Designing a minibinder against a DUF3791 protein

A binder at this site has to cover a patch of aromatic and aliphatic side chains while accommodating the acidic groups around it. Burying nonpolar surface usually pays, but taking water away from a carboxylate is costly unless a polar partner replaces it. The target is a DUF3791 domain-containing protein from Bacteroidales, possibly just one domain of it. All structures and outcomes here are computed predictions that have not been tested experimentally.

Target sequence: MSKDIVDFVTYCIGNLARRLNLSAGEVYRMLKDSGILSEYIVPSYDVLHTFSKEYLMEDLIEYMREKGVLIFMKQPHDEAYHAILEAKYSRIISEISEMHDVSIEQAMEIFYTSELLPLLEDGVADLHCRSDKYLAEEIWREFCEKKYREDDEHAFT

Starting binder, 67 residues: MSLKQLRERLKQSFKDIEIVKRFYKSGELSKAAAARLLPLIEKSIKDTRRMIKEKEENGETDDDDDN

Modelled complex:
Amino acid sequence: MSKDIVDFVTYCIGNLARRLNLSAGEVYRMLKDSGILSEYIVPSYDVLHTFSKEYLMEDLIEYMREKGVLIFMKQPHDEAYHAILEAKYSRIISEISEMHDVSIEQAMEIFYTSELLPLLEDGVADLHCRSDKYLAEEIWREFCEKKYREDDEHAFT
Amino acid sequence: MSLKQLRERLKQSFKDIEIVKRFYKSGELSKAAAARLLPLIEKSIKDTRRMIKEKEENGETDDDDDN
């Protein structure tokens, strides 16, 4: 990565951080984890650096929304939306407990450590429209897969 | 932006289209990146042409094409 591209990347991160009211580290992680940094910003440097700051920032923010990294930060949801989600979370936890014969405390731990939860909180793809049983099964499957990976830690190559 | 600067922006926009075509053909840009860049460039062209027309209708010739 050339010095000019590094300068452009730090320029993008700094301007995004100020506009989104986030730290530079948070913006970096969002761009890296979404693939926008490695698959768009860096390979598109020859074009993107020719745009004004306003065009560039509007484009990058919209791309971050499309990738789902800004849903929570962009859309202030009303109390009814949060109440619906909280009620749904309670039902999903109950389904985990009932379907797999684990305590409610264990079901809560499984739910709140799930990688699915951030997607639910951010409203990605209207996941709250999926059945409670379906989401409980997906969370349980994830939990089991994580436990398998942890058991296999020392021998993995 | 002066009329000269707007005309330079327009020239750069057409160069940007050629860069996207070349980098897509070479595999340096993904389909997703190219599909995003082309509408962005097209919006810039449309806006730049509108600004040029407005300045010409107002009689501006500041920094006309003596460069």

The binder meets the target with two helices and the loop between them. Its first helix runs past target Asp46, Val47 and Thr50, and its loop lies over Pro43 and Ser44. Its second helix crosses target Tyr40, Phe51 and Tyr55 and reaches Asp59 and Glu66. Each candidate makes one swap in the running best, initially the starting design, and is compared with it.

What does I41F do in the binder's second helix?

Result: The candidate is far inferior by the score. Binder Ile41 nestles against target Val47 and Phe51, and with phenylalanine there the binder cannot be placed reliably. The rigid ring is probably too large for the space, so isoleucine stays.

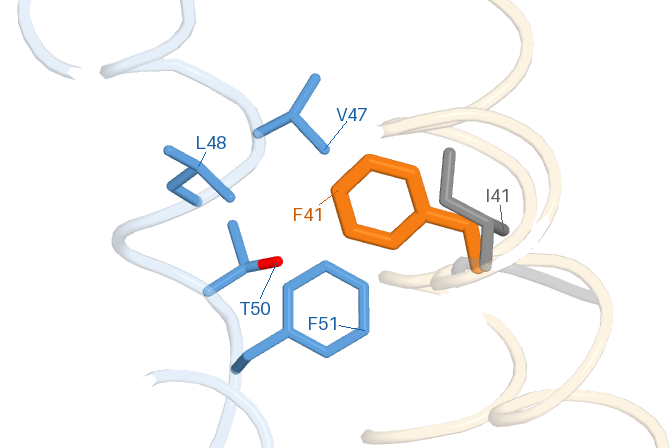
I41F laid onto the earlier pose, with the old side chain gray, the new one orange, and target Val47, Leu48, Thr50 and Phe51 blue. Dashes in these pictures mark polar contacts in a single prediction; only those that persist from model to model count as bonds in the text.

How does L29V fare in the loop?

Result: Predicted affinity is about the same. Binder Leu29 touches target Pro43 and Ser44, whereas the shorter valine reaches only Pro43. A new contact between binder Ala33 and target Tyr40 may offset the loss. The running best keeps leucine.

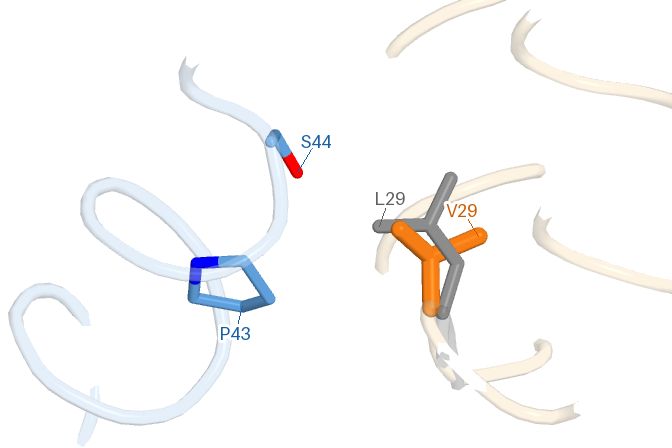
L29V beside target Pro43 and Ser44.

What happens with R36N in the second helix?

Result: This swap is predicted to weaken binding greatly. Binder Arg36 lies against target Tyr40 and Tyr63, hydrogen-bonds to the backbone of Asp59, and forms salt bridges with Asp59 and Glu66. Asparagine yields no dependable model of the complex, plausibly because it has neither the reach nor the charge for these jobs. Arginine is retained.

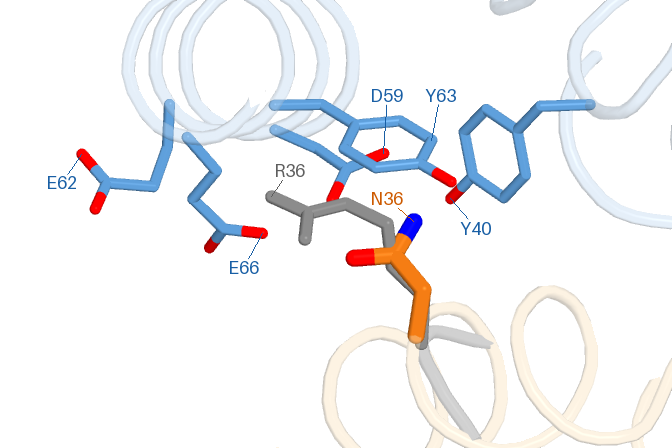
R36N laid onto the earlier pose, among target Tyr40, Asp59, Glu62, Tyr63 and Glu66.

What about E28A in the loop?

Result: Predicted affinity increases greatly, and this candidate becomes the running best. Both glutamate and alanine only graze target Pro43, so direct contact does not explain the gain. Elsewhere, binder Val20 now meets target Val47, and binder Ser44 meets target Tyr55. Removing a negative charge may ease repulsion from this acidic site and let the helices settle.

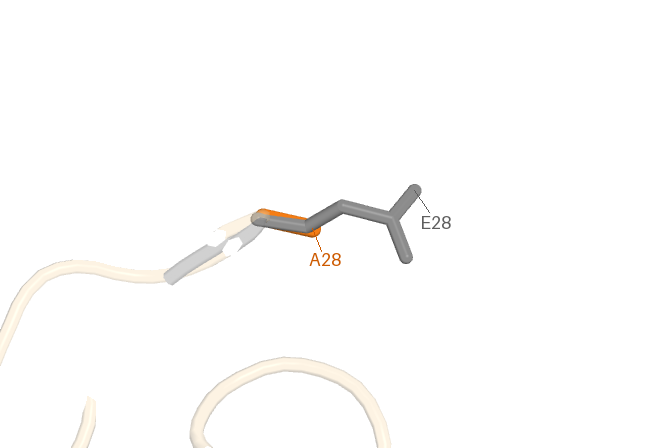
E28A with the old binder laid onto the new pose and no target residue near enough to draw.

How does the first helix respond to I19P?

Result: The swap is predicted to destabilize the complex severely and is dropped. Binder Ile19 rests on target Val47, while the proline candidate has no trustworthy placement. Proline lacks the backbone NH needed for helical hydrogen bonding, so it probably distorts the helix as well as removing a nonpolar contact.

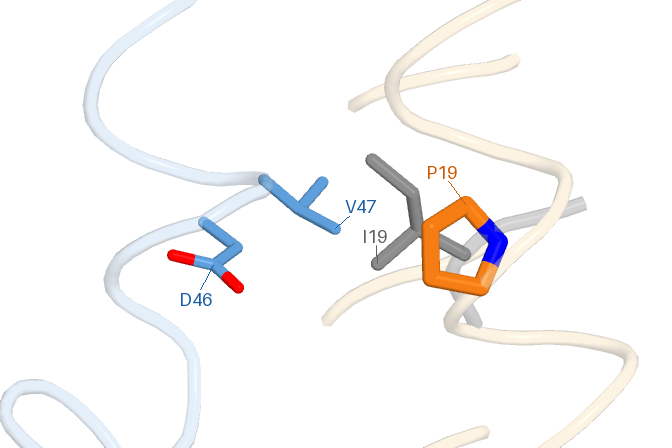
I19P laid onto the earlier pose, near target Asp46 and Val47.

What does Q12E do in the same helix?

Result: The candidate is about level by the score and is not adopted. Binder Gln12 leans on target Thr50, but glutamate finds no lasting partner. Binder Val20 also loses target Val47, and binder Ser44 loses target Phe51. These contacts appear to be dispensable in this setting.

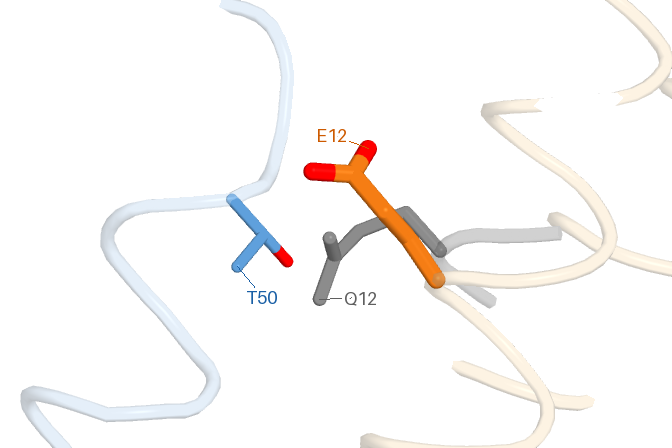
Q12E next to target Thr50.

How does K43M play out in the second helix?

Result: Predicted affinity decreases, so lysine stays. Binder Lys43 only brushes target Tyr55 and Glu58, whereas methionine makes fuller contact with Tyr55. A positive charge near Glu58 may be worth more than the added nonpolar contact.

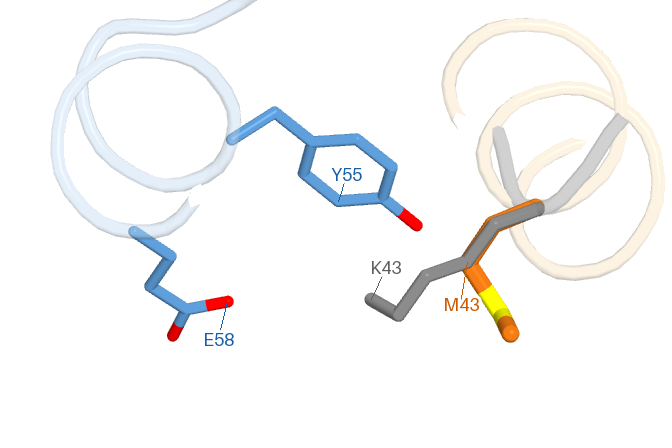
K43M with target Tyr55 and Glu58.

What follows from R9E in the first helix?

Result: This swap is expected to reduce affinity sharply and is set aside. In the running best, binder Arg9 has only a glancing contact with target Ser52, yet glutamate leaves the binder's position uncertain. So slight a contact cannot explain the outcome. Reversing a charge near an acidic surface is the likelier cause.

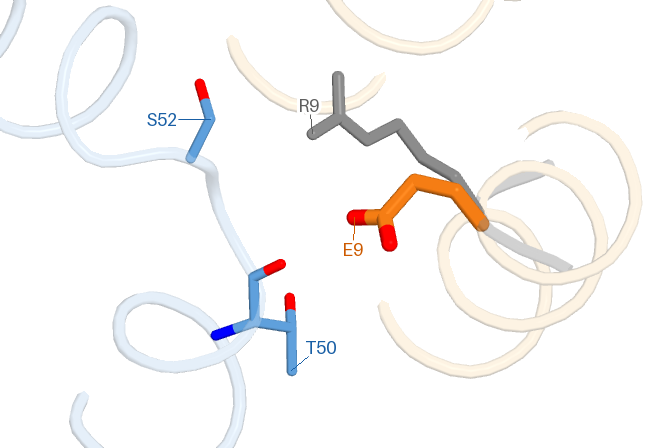
R9E laid onto the earlier pose, near target Thr50 and Ser52.

What is the effect of L37M in the second helix?

Result: The candidate is far inferior by the score, and leucine remains. Binder Leu37 sits among target Tyr40, Ser44, Val47 and Leu48, while methionine gives no reliable bound arrangement. Both are nonpolar, which suggests that this hollow prefers leucine's branched shape to a longer, more flexible chain.

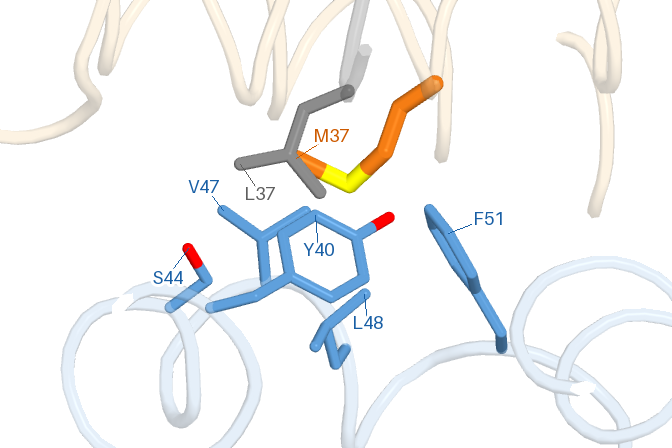
L37M among target Tyr40, Ser44, Val47, Leu48 and Phe51.

Back in the first helix, how does Q12M compare?

Result: Predicted binding is essentially unchanged. Methionine lies against target Thr50 as binder Gln12 does, implying that the amide contributes little here. The running best keeps glutamine.

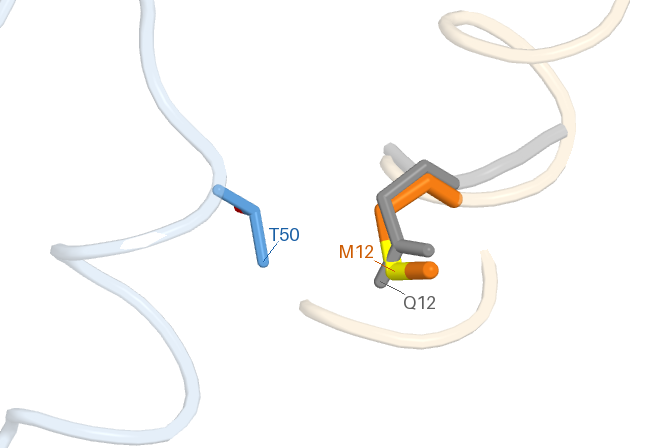
Q12M beside target Thr50.

And what of Q12H at the same position?

Result: Predicted affinity decreases steeply, and the swap is rejected. Histidine retains glutamine's contact with target Thr50, but binder Asp16 no longer nestles against that threonine. Since glutamine, glutamate and methionine all fare alike, the position may need a flexible chain and suit a ring poorly. The contacts alone do not settle it.

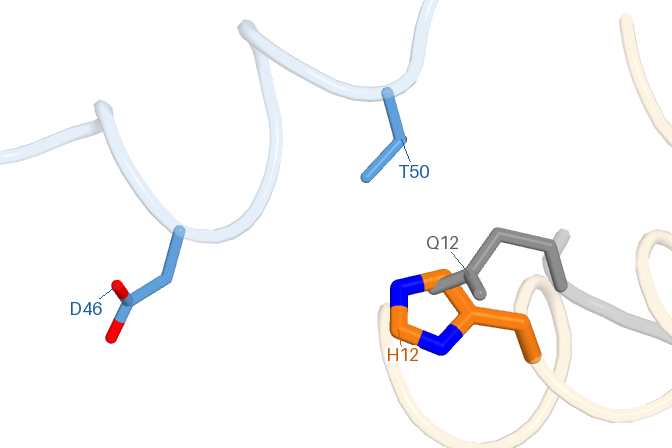
Q12H with target Asp46 and Thr50.

What does I41A do in the second helix?

Result: Affinity is expected to stay about the same, and isoleucine is kept. Where binder Ile41 meets target Val47 and Phe51, alanine just skims Phe51. Together with I41F, this suggests that spare room is tolerated better than extra bulk. Binder Asp16 again loses its close fit to target Thr50, so that loss alone is unlikely to explain Q12H.

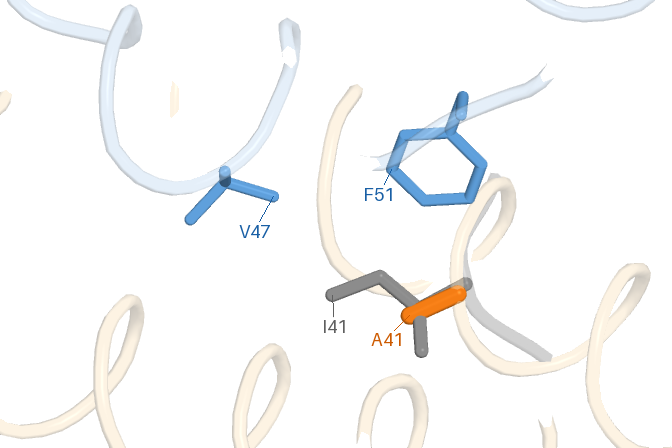
I41A near target Val47 and Phe51.

How does S44I fare, one turn along that helix?

Result: The swap is predicted to strengthen binding and joins E28A in the running best. Binder Ser44 already touches target Phe51 and Tyr55, and isoleucine keeps both partners, probably offering their rings more nonpolar surface. Its neighbors adjust too: binder Leu37 trades target Ser44 for Phe51, and binder Ile41 loses target Val47.

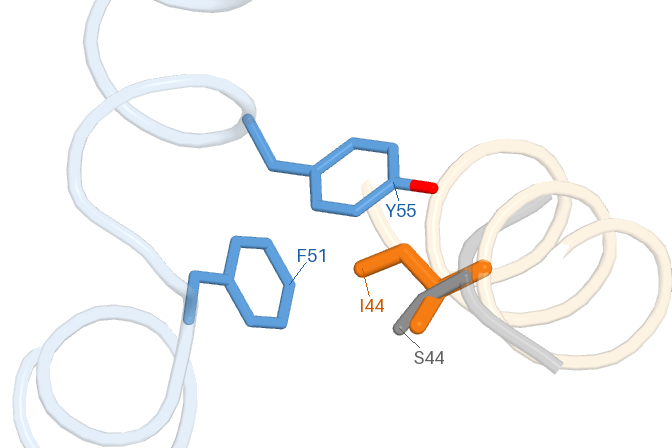
S44I with target Phe51 and Tyr55.

What happens with D16N in the first helix?

Result: The candidate is superior by the score and becomes the running best. Like aspartate, binder Asn16 rests against target Val47 and hydrogen-bonds to Thr50, although binder Val20 loses its contact with Val47. With no new contact to credit, charge is a plausible explanation: a neutral amide is cheaper to bury and avoids repelling nearby target Asp46.

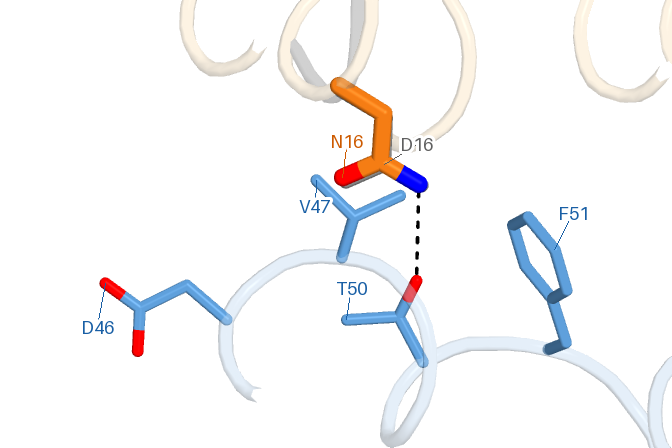
D16N among target Asp46, Val47, Thr50 and Phe51.

What does R9H do earlier in that helix?

Result: It is expected to reduce affinity, so arginine stays. Binder Arg9 now lightly touches target Ser52 and Tyr55, and histidine makes similarly faint contact with Thr50 and Ser52. Histidine is mostly neutral, so this setback and the larger one with glutamate both fit a preference for positive charge.

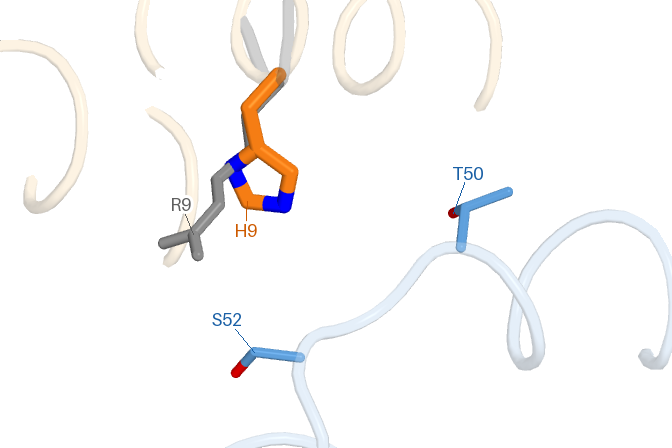
R9H with the old binder laid onto the new pose, near target Thr50 and Ser52.

How does the second helix respond to D47G?

Result: The swap is predicted to destabilize the complex greatly and is discarded. Binder Asp47 lies against target Tyr55 and hydrogen-bonds to it, while glycine holds no consistent contact. Losing that bond probably matters, and glycine may also loosen the helix.

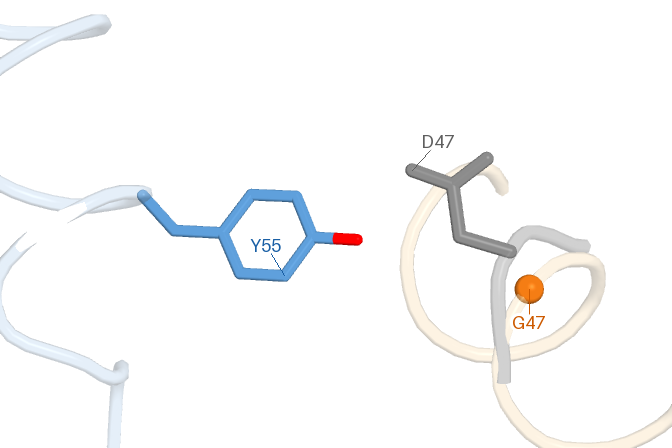
D47G beside target Tyr55.

What about I44F in the same helix?

Result: Predicted affinity decreases sharply, and isoleucine is retained. Phenylalanine still meets target Phe51 and Tyr55, while binder Leu37 regains target Ser44 and binder Ile41 regains target Val47. These contacts do not account for the drop. Perhaps isoleucine fills a space that serine underfills and phenylalanine crowds.

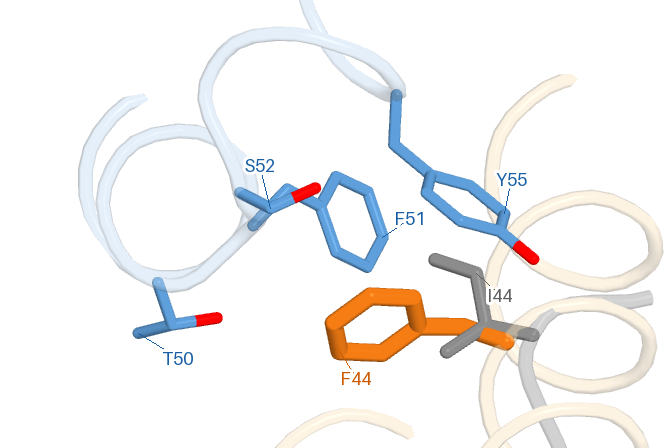
I44F among target Thr50, Phe51, Ser52 and Tyr55.

The best design overall carries E28A, S44I and D16N. It is far superior to the start by the score, and its interface is predicted with confidence.

Final sequence: MSLKQLRERLKQSFKNIEIVKRFYKSGALSKAAAARLLPLIEKIIKDTRRMIKEKEENGETDDDDDN

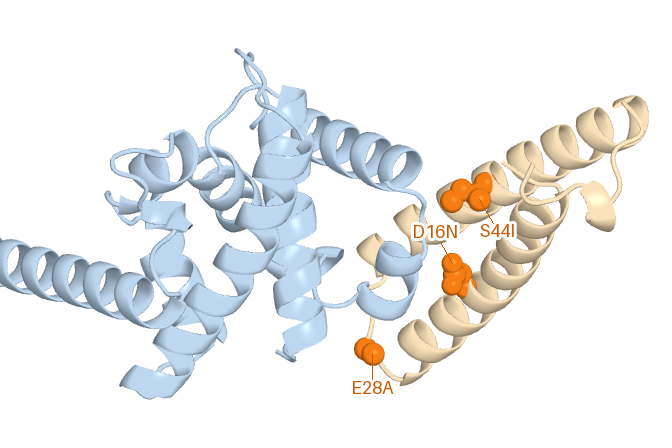
The whole final complex, with the target pale blue, the binder pale orange and the side chains that differ from the start as orange spheres.

The predictions favor a binder with a nonpolar center of branched aliphatic side chains: Ile19 against target Val47, Leu37 against Tyr40 and Leu48, and Ile44 against Phe51 and Tyr55. Binder position 41 accepts either isoleucine or alanine. Binder Phe23, Leu29 and Leu40 extend the interface, though only Leu29 is varied here, and valine serves about as well.

Around that center, the favored binder has Arg36 bridging to target Asp59 and Glu66, Asp47 hydrogen-bonding to Tyr55, and neutral Asn16 hydrogen-bonding to Thr50. It keeps positive charges at its own positions 9 and 43, alanine at 28 and a flexible chain at 12. The predictions argue against aromatic rings at binder positions 12, 41 and 44, methionine at 37, proline or glycine in place of helical contact residues, and acidic side chains at 9, 16 and 28.